Interviewer: What is the target, and where is its site?

Designer: It is a Pseudomonas response regulator with CheY-like receiver, AAA-type ATPase and DNA-binding domains, though our sequence may cover only one domain. The site spans helices and neighbouring loops and strands. None of these binders has been made or assayed; structures and outcomes alike are computed.

Interviewer: The target sequence is: MDGATFKETDVLVKRRVMVVEDEPIIREFVCELLNAEGYEIEDYESADEAFGCLQDHADKIDLLITDIRMPGELDGADLTNLVLDHWPSIRVIVMSGHETPETAGIASRVAFLPKPWSIGQLIDSVYDVTSQPAVTH

The starting nanobody, numbered sequentially rather than by an antibody scheme, is: QVQLQESGGGLVQAGGSLRLSCAASGSISSNNLMGWYRQAPGKEREFVAAIHSSGITAYADSVKGRFTISRDNAKNTVYLQMNSLKPEDTAVYYCAVALLRGENELYWGQGTQVTVSS

Folding the sequences together gives this model.
């Protein structure tokens, strides 16, 4: 991948990331971090709100980042499974402190970011899942 | 256990400045967020600003360009420099610490009143 391709990719395909995190101080930090990296961000404090918005514009979302456990009718594991079922083109990163995808009941393999995560781990995970096309070489 | 003590609130005229401080004591992981929330009368508590232990900051849109958050990691102290204050900045300001580990642990201070008169 040469440098000219990198810049054109950023301009032509603006990656849209949905961040779902119930704690504002953490959610705003993650959003600011990813916005500084050039991602287009929308954020929600609950899986319920996020799911509702996806029914309107899921085709515009490239990546979902969600905690597993959040208050509401849906938690992050529920949201992940619904997204993988309804919109399989959306990539998913799940943040967890104590659970694995298996213990959380997540039906498919997803990118997993265990807590505590570093800034570098978060940025690398997002870059990895949004930069690599589904069609490989 | 984390305990938080805010200081620096008070009464100021619109256009003025205040500097809030919050000292944290107790068991604080090296990877944390310190920050500020505020609650105006009749409103819900809202996020103001945060700073990570690495120094990376985040701000609510309503305060960008006017407020600056900073921290002294050696003292476990966070500061909020508030410039160009407006009457709508009137609120109780709460210090918060989020420990970025297994379960998101969030600790609150008692709050300090900021009143901006026109």

Its N104, in CDR3, rests against target I26. Does N104V improve binding?

Designer: Yes, an improvement is predicted, and this mutant becomes the parent, the design that further changes build on. Valine keeps the I26 contact and probably suits that nonpolar neighbour better than an amide does.

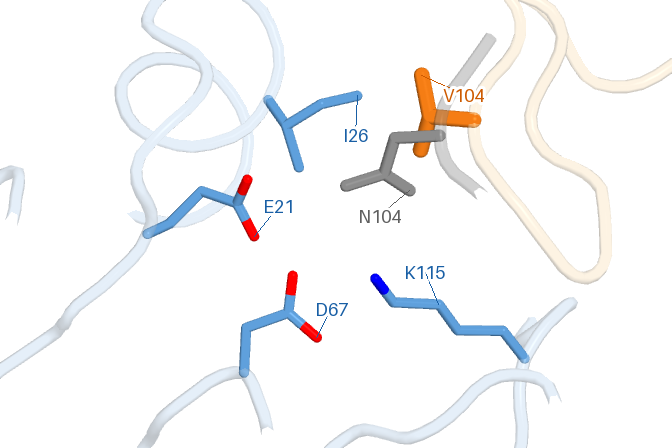
N104V near target E21, I26, D67 and K115, with the old side chain gray, the new one orange and target residues blue. Only one of the repeated predictions is pictured each time, with dashes for its possible hydrogen bonds; the description keeps to bonds found in a majority of the models.

Interviewer: In CDR2, S54 grazes target I119, and I56 lies against target F29 and L33. What is the impact of S54Q with I56W?

Designer: Predicted binding strength drops sharply, so the parent stays. Both new side chains meet I119, the tryptophan keeps F29 and L33, and binder K64 gains a salt bridge to target E32. These contacts don't explain the loss.

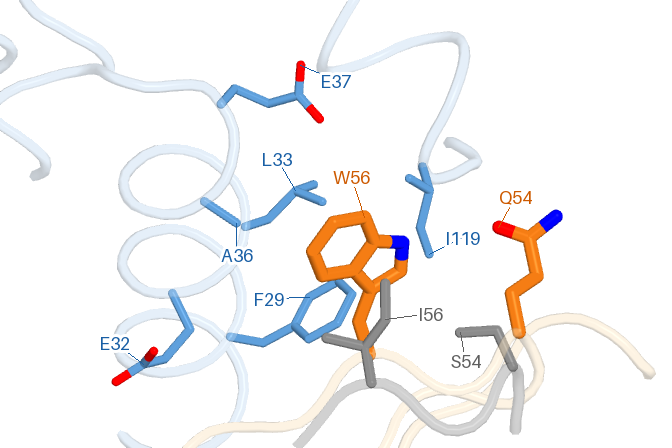
S54Q and I56W with target F29, E32, L33, A36, E37 and I119.

Interviewer: CDR3's L106 lightly touches target E23 and I25. True or false: L106D would favor binding.

Designer: False; it is predicted to disfavor binding strongly and is dropped. The mutant has no reliable pose, so I can only infer that an acid is a poor substitute for leucine beside acidic E23 and nonpolar I25.

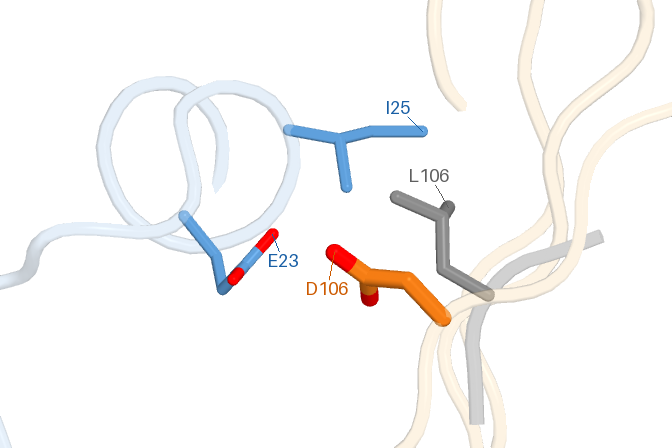
L106D with target E23 and I25.

Interviewer: Pair L106D with G102D, at a CDR3 glycine that skims target G97, K115 and P116. Is binding tighter or looser than the parent's?

Designer: Much looser, as modelled, so neither is kept. D102 hydrogen-bonds to target H98, while D106 contacts I25 but sits near E23's negative charge. The pose shifts, and framework Y37 loses its hydrogen bond to the I25 backbone. L106D, damaging alone, may be enough to explain this.

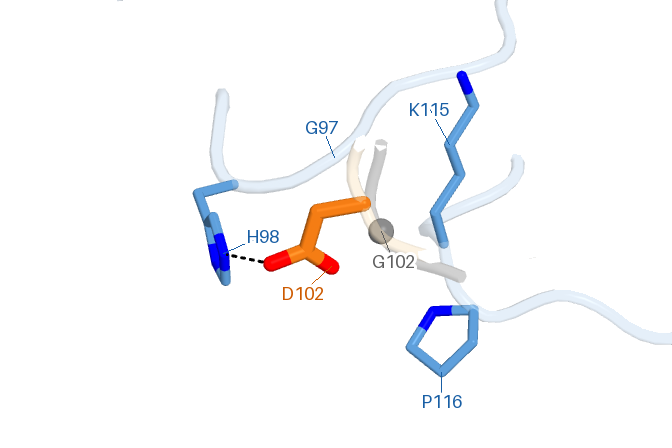
G102D with target G97, H98, K115 and P116.

Interviewer: Also in CDR3, L100 contacts target I26, and R101 just reaches target K115 and P116. Is L100M with R101L an improvement?

Designer: Yes, predicted binding improves, and both join the parent. M100 settles on P116. L101 lies against target F29, W117 and S118, with a backbone-to-backbone hydrogen bond to W117. Binder L106 now sits closer against target E23 and I25, though V104 leaves I26. Leucine plausibly suits the aromatic patch, but neither change can be credited alone.

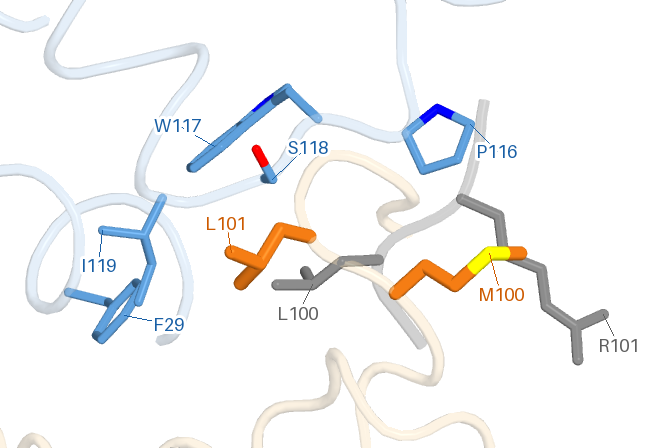
L100M and R101L with target F29, P116, W117, S118 and I119, the old binder laid onto the new pose.

Interviewer: With L106 against target E23 and I25, how does L106N affect binding strength?

Designer: It decreases greatly in the prediction, so leucine stays. Asparagine hydrogen-bonds to E23 but gives up I25, and binder Y37 loses its own hydrogen bond to E23. Since a neutral residue also fares badly, losing leucine's nonpolar bulk probably matters beyond any charge repulsion.

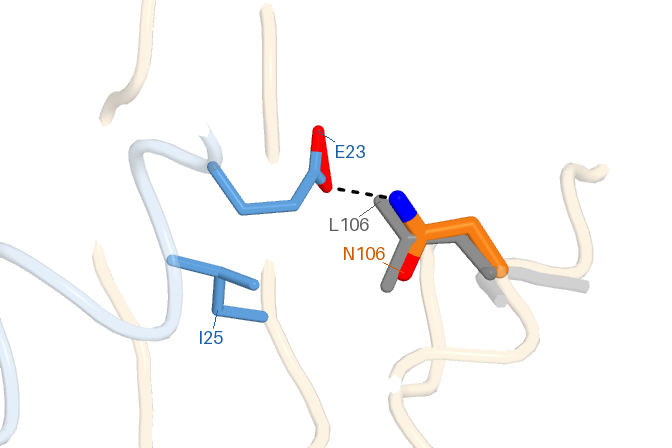
L106N with target E23 and I25.

Interviewer: Binder S54 still only grazes target I119. True or false: S54P would favor binding.

Designer: False; computed binding is far weaker, and the parent stands. Proline makes no lasting target contact, and binder I56 loses target L33, although A58 and K64 gain contacts with target E32. Proline's constrained backbone may distort CDR2.

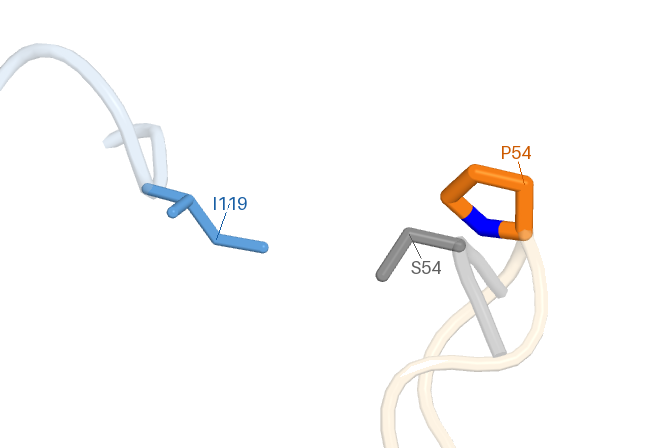
S54P with target I119.

Interviewer: CDR2's T57 brushes target E32. Does the T57S mutant bind more tightly or more loosely?

Designer: Neither; it is expected to bind about as well and isn't adopted. Serine brushes E32 too, which suggests that threonine's methyl group contributes little here.

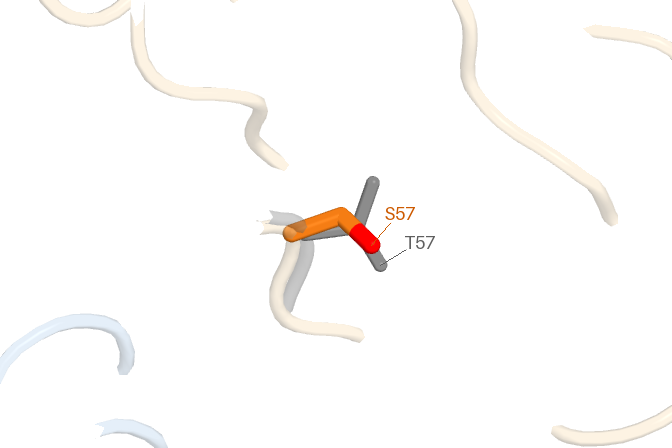
T57S, with no target residue close enough to draw.

Interviewer: Binder I56 contacts target F29 and L33, while L101 contacts target F29, W117 and S118. Does I56W with L101V improve binding?

Designer: No, it is a predicted regression, and the parent remains. W56 adds target A36 and I119, but V101 merely grazes target P116, without the backbone hydrogen bond to W117. The CDR3 losses may outweigh the tryptophan's wider reach, though the two effects aren't separated.

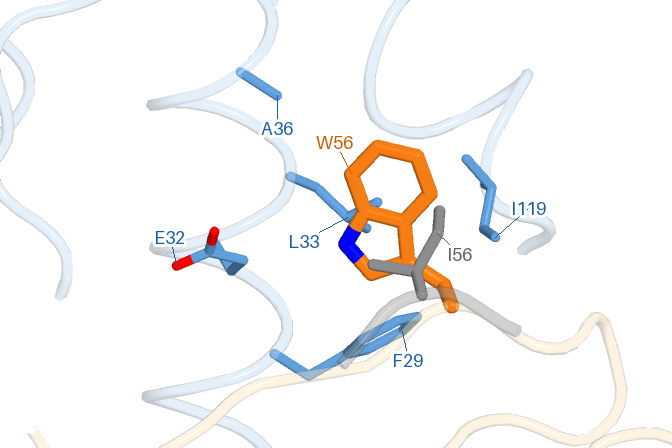
I56W with target F29, E32, L33, A36 and I119.

Interviewer: Binder M100 rests on target P116, and L106 on target E23 and I25. Identify the impact of M100L with L106D.

Designer: Modelled binding strength falls steeply, so both are discarded. L100 only skims target K115, P116 and W117, and D106 again puts its charge near E23. Binder L101 also loses target F29 and its hydrogen bond to W117. The aspartate is the likelier cause, given its effect alone.

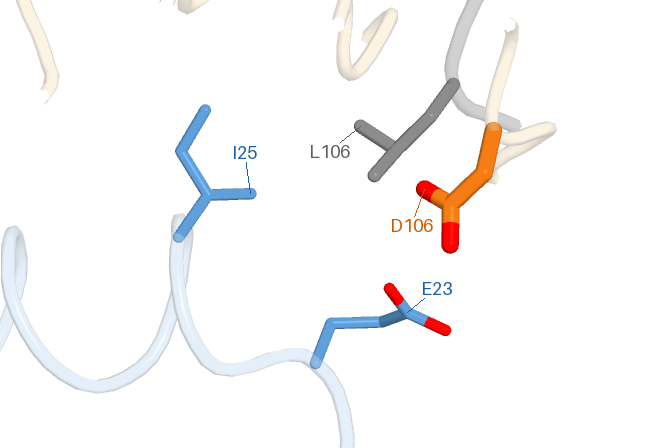
L106D with target E23 and I25.

Interviewer: Take S54Q with I56W on the current parent, where S54 brushes target I119 and I56 meets target F29 and L33. True or false: the pair would favor binding.

Designer: True, by prediction, and both are carried forward. Q54 lies against target S118 and I119 and hydrogen-bonds to the I119 backbone. W56 spreads across target F29, L33, A36 and I119. The pose shifts, and binder N31 trades a hydrogen bond for packing against target P116, W117 and S118. This pair was strongly unfavorable before L100M and R101L, so the altered CDR3 perhaps permits a pose that accommodates the larger side chains.

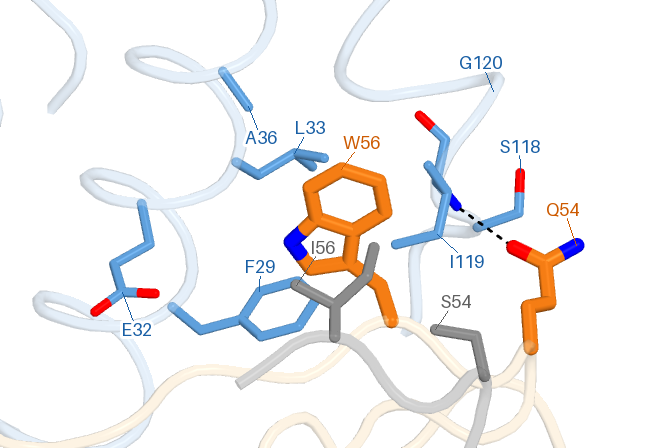
S54Q and I56W with target F29, E32, L33, A36, S118, I119 and G120.

Interviewer: In this pose, binder L101 only skims target G97, K115 and P116, and G102 grazes G97. Does L101I with G102K bind more tightly or more loosely?

Designer: Far more loosely in the prediction, so neither stays. I101 remains marginal and K102 reaches target H98, while binder L99 loses target K115 and W117. Branching near the backbone, or losing glycine's flexibility, may reshape the loop.

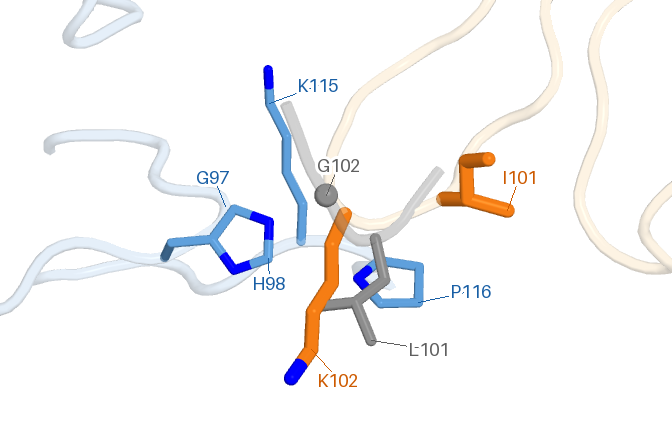
L101I and G102K with target G97, H98, K115 and P116.

Interviewer: The binder's own L33, in CDR1, sits against target I25, I26 and F29. Its W56 covers target F29, L33, A36 and I119. Is L33I with W56I an improvement?

Designer: No, a large regression is predicted, and the parent is retained. Binder I33 misses I26, and I56 reaches only F29 and I119. Binder N31 loses its packing but regains a hydrogen bond. Reduced nonpolar coverage is a likely reason, with each change's share unknown.

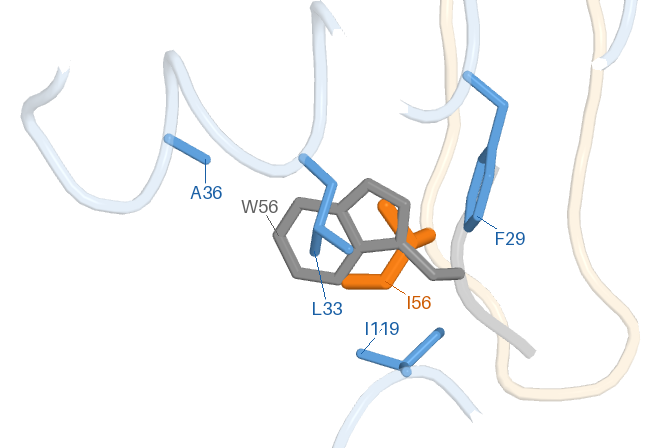
W56I with target F29, L33, A36 and I119.

Interviewer: CDR3's L99 leans on target K115 and W117, while L101 skims target G97, K115 and P116. What does L99F with L101V do to binding strength?

Designer: Computed strength decreases greatly, so both are rejected. Neither new residue holds a steady target contact, and binder N31 again loses its packing. The phenyl ring may not fit where leucine does, but the valine could also contribute.

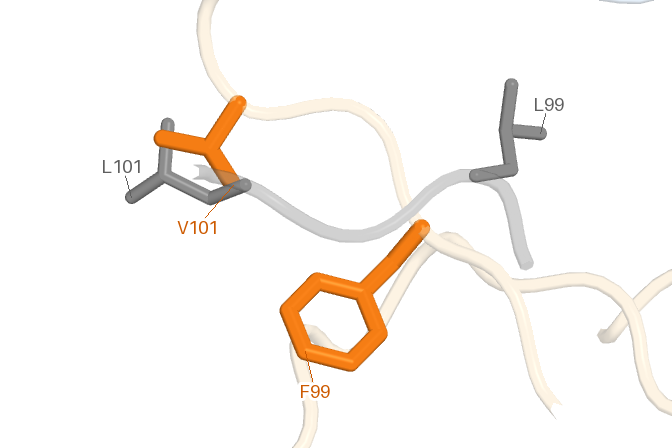
L99F and L101V, the old binder laid onto the new pose, with no target residue close enough to draw.

Interviewer: In CDR1, N31 meets target P116, W117 and S118, and L33 meets target I25, I26 and F29. True or false: N31I with L33Y would favor binding.

Designer: False; it is expected to disfavor binding heavily and isn't kept. No dependable pose emerges, so contacts can't explain it. Tyrosine might crowd the middle of the interface, or isoleucine might not suit position 31.

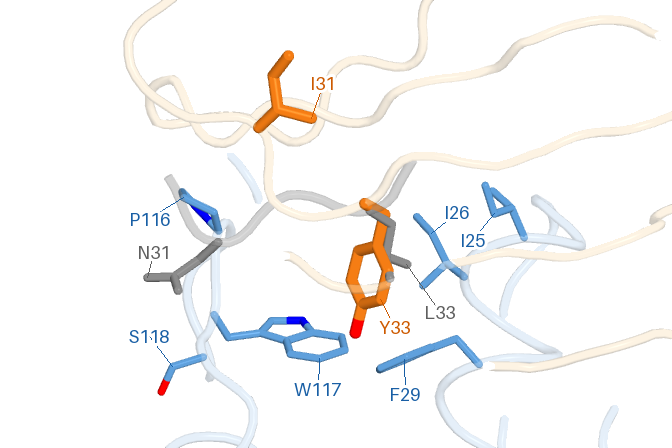
N31I and L33Y laid onto the parent's pose, with target I25, I26, F29, P116, W117 and S118.

Interviewer: Which design is best overall?

Designer: The one carrying S54Q, I56W, L100M, R101L and N104V, which has a confidently modelled interface and is predicted to bind far better than the start: QVQLQESGGGLVQAGGSLRLSCAASGSISSNNLMGWYRQAPGKEREFVAAIHSQGWTAYADSVKGRFTISRDNAKNTVYLQMNSLKPEDTAVYYCAVALMLGEVELYWGQGTQVTVSS

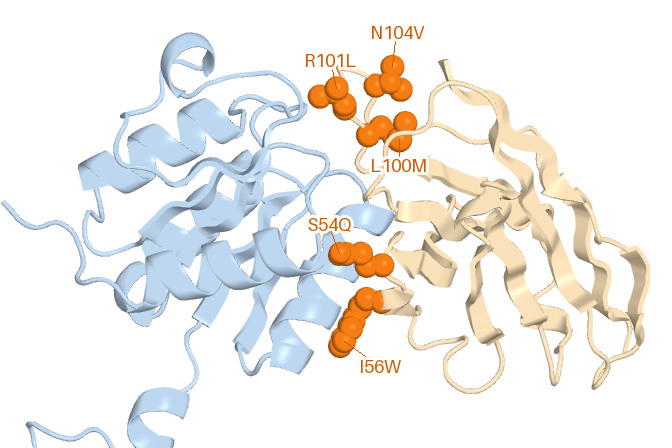
The final complex, with the target pale blue, the binder pale orange and side chains that differ from the start as orange spheres.

Interviewer: What does this target want from a binder?

Designer: The predictions favor nonpolar cover for its helical surface. Binder L33, Y37, F47 and A50 gather around target I25, and W56 spans target F29, L33, A36 and I119. Binder N31 and L99 hold the target loop from K115 to S118. Polar groups complete the fit: binder Y37, H52 and Q54 hydrogen-bond to the target backbone, and K64 pairs with target E32. Binder E105 pairs with target K115, though it also lies near the target's acidic E21 and D67.

In CDR3, the predictions favor leucine at 106, valine at 104, and methionine at 100 together with leucine at 101. The last three make little direct contact in the final pose, yet Q54 with W56 helps only once M100 and L101 are present, so combinations need judging in context.

They disfavor aspartate or asparagine at 106 and proline at 54. Replacing binder N31, L33, L99, L101 or G102 also looks risky, although that evidence comes only from paired changes.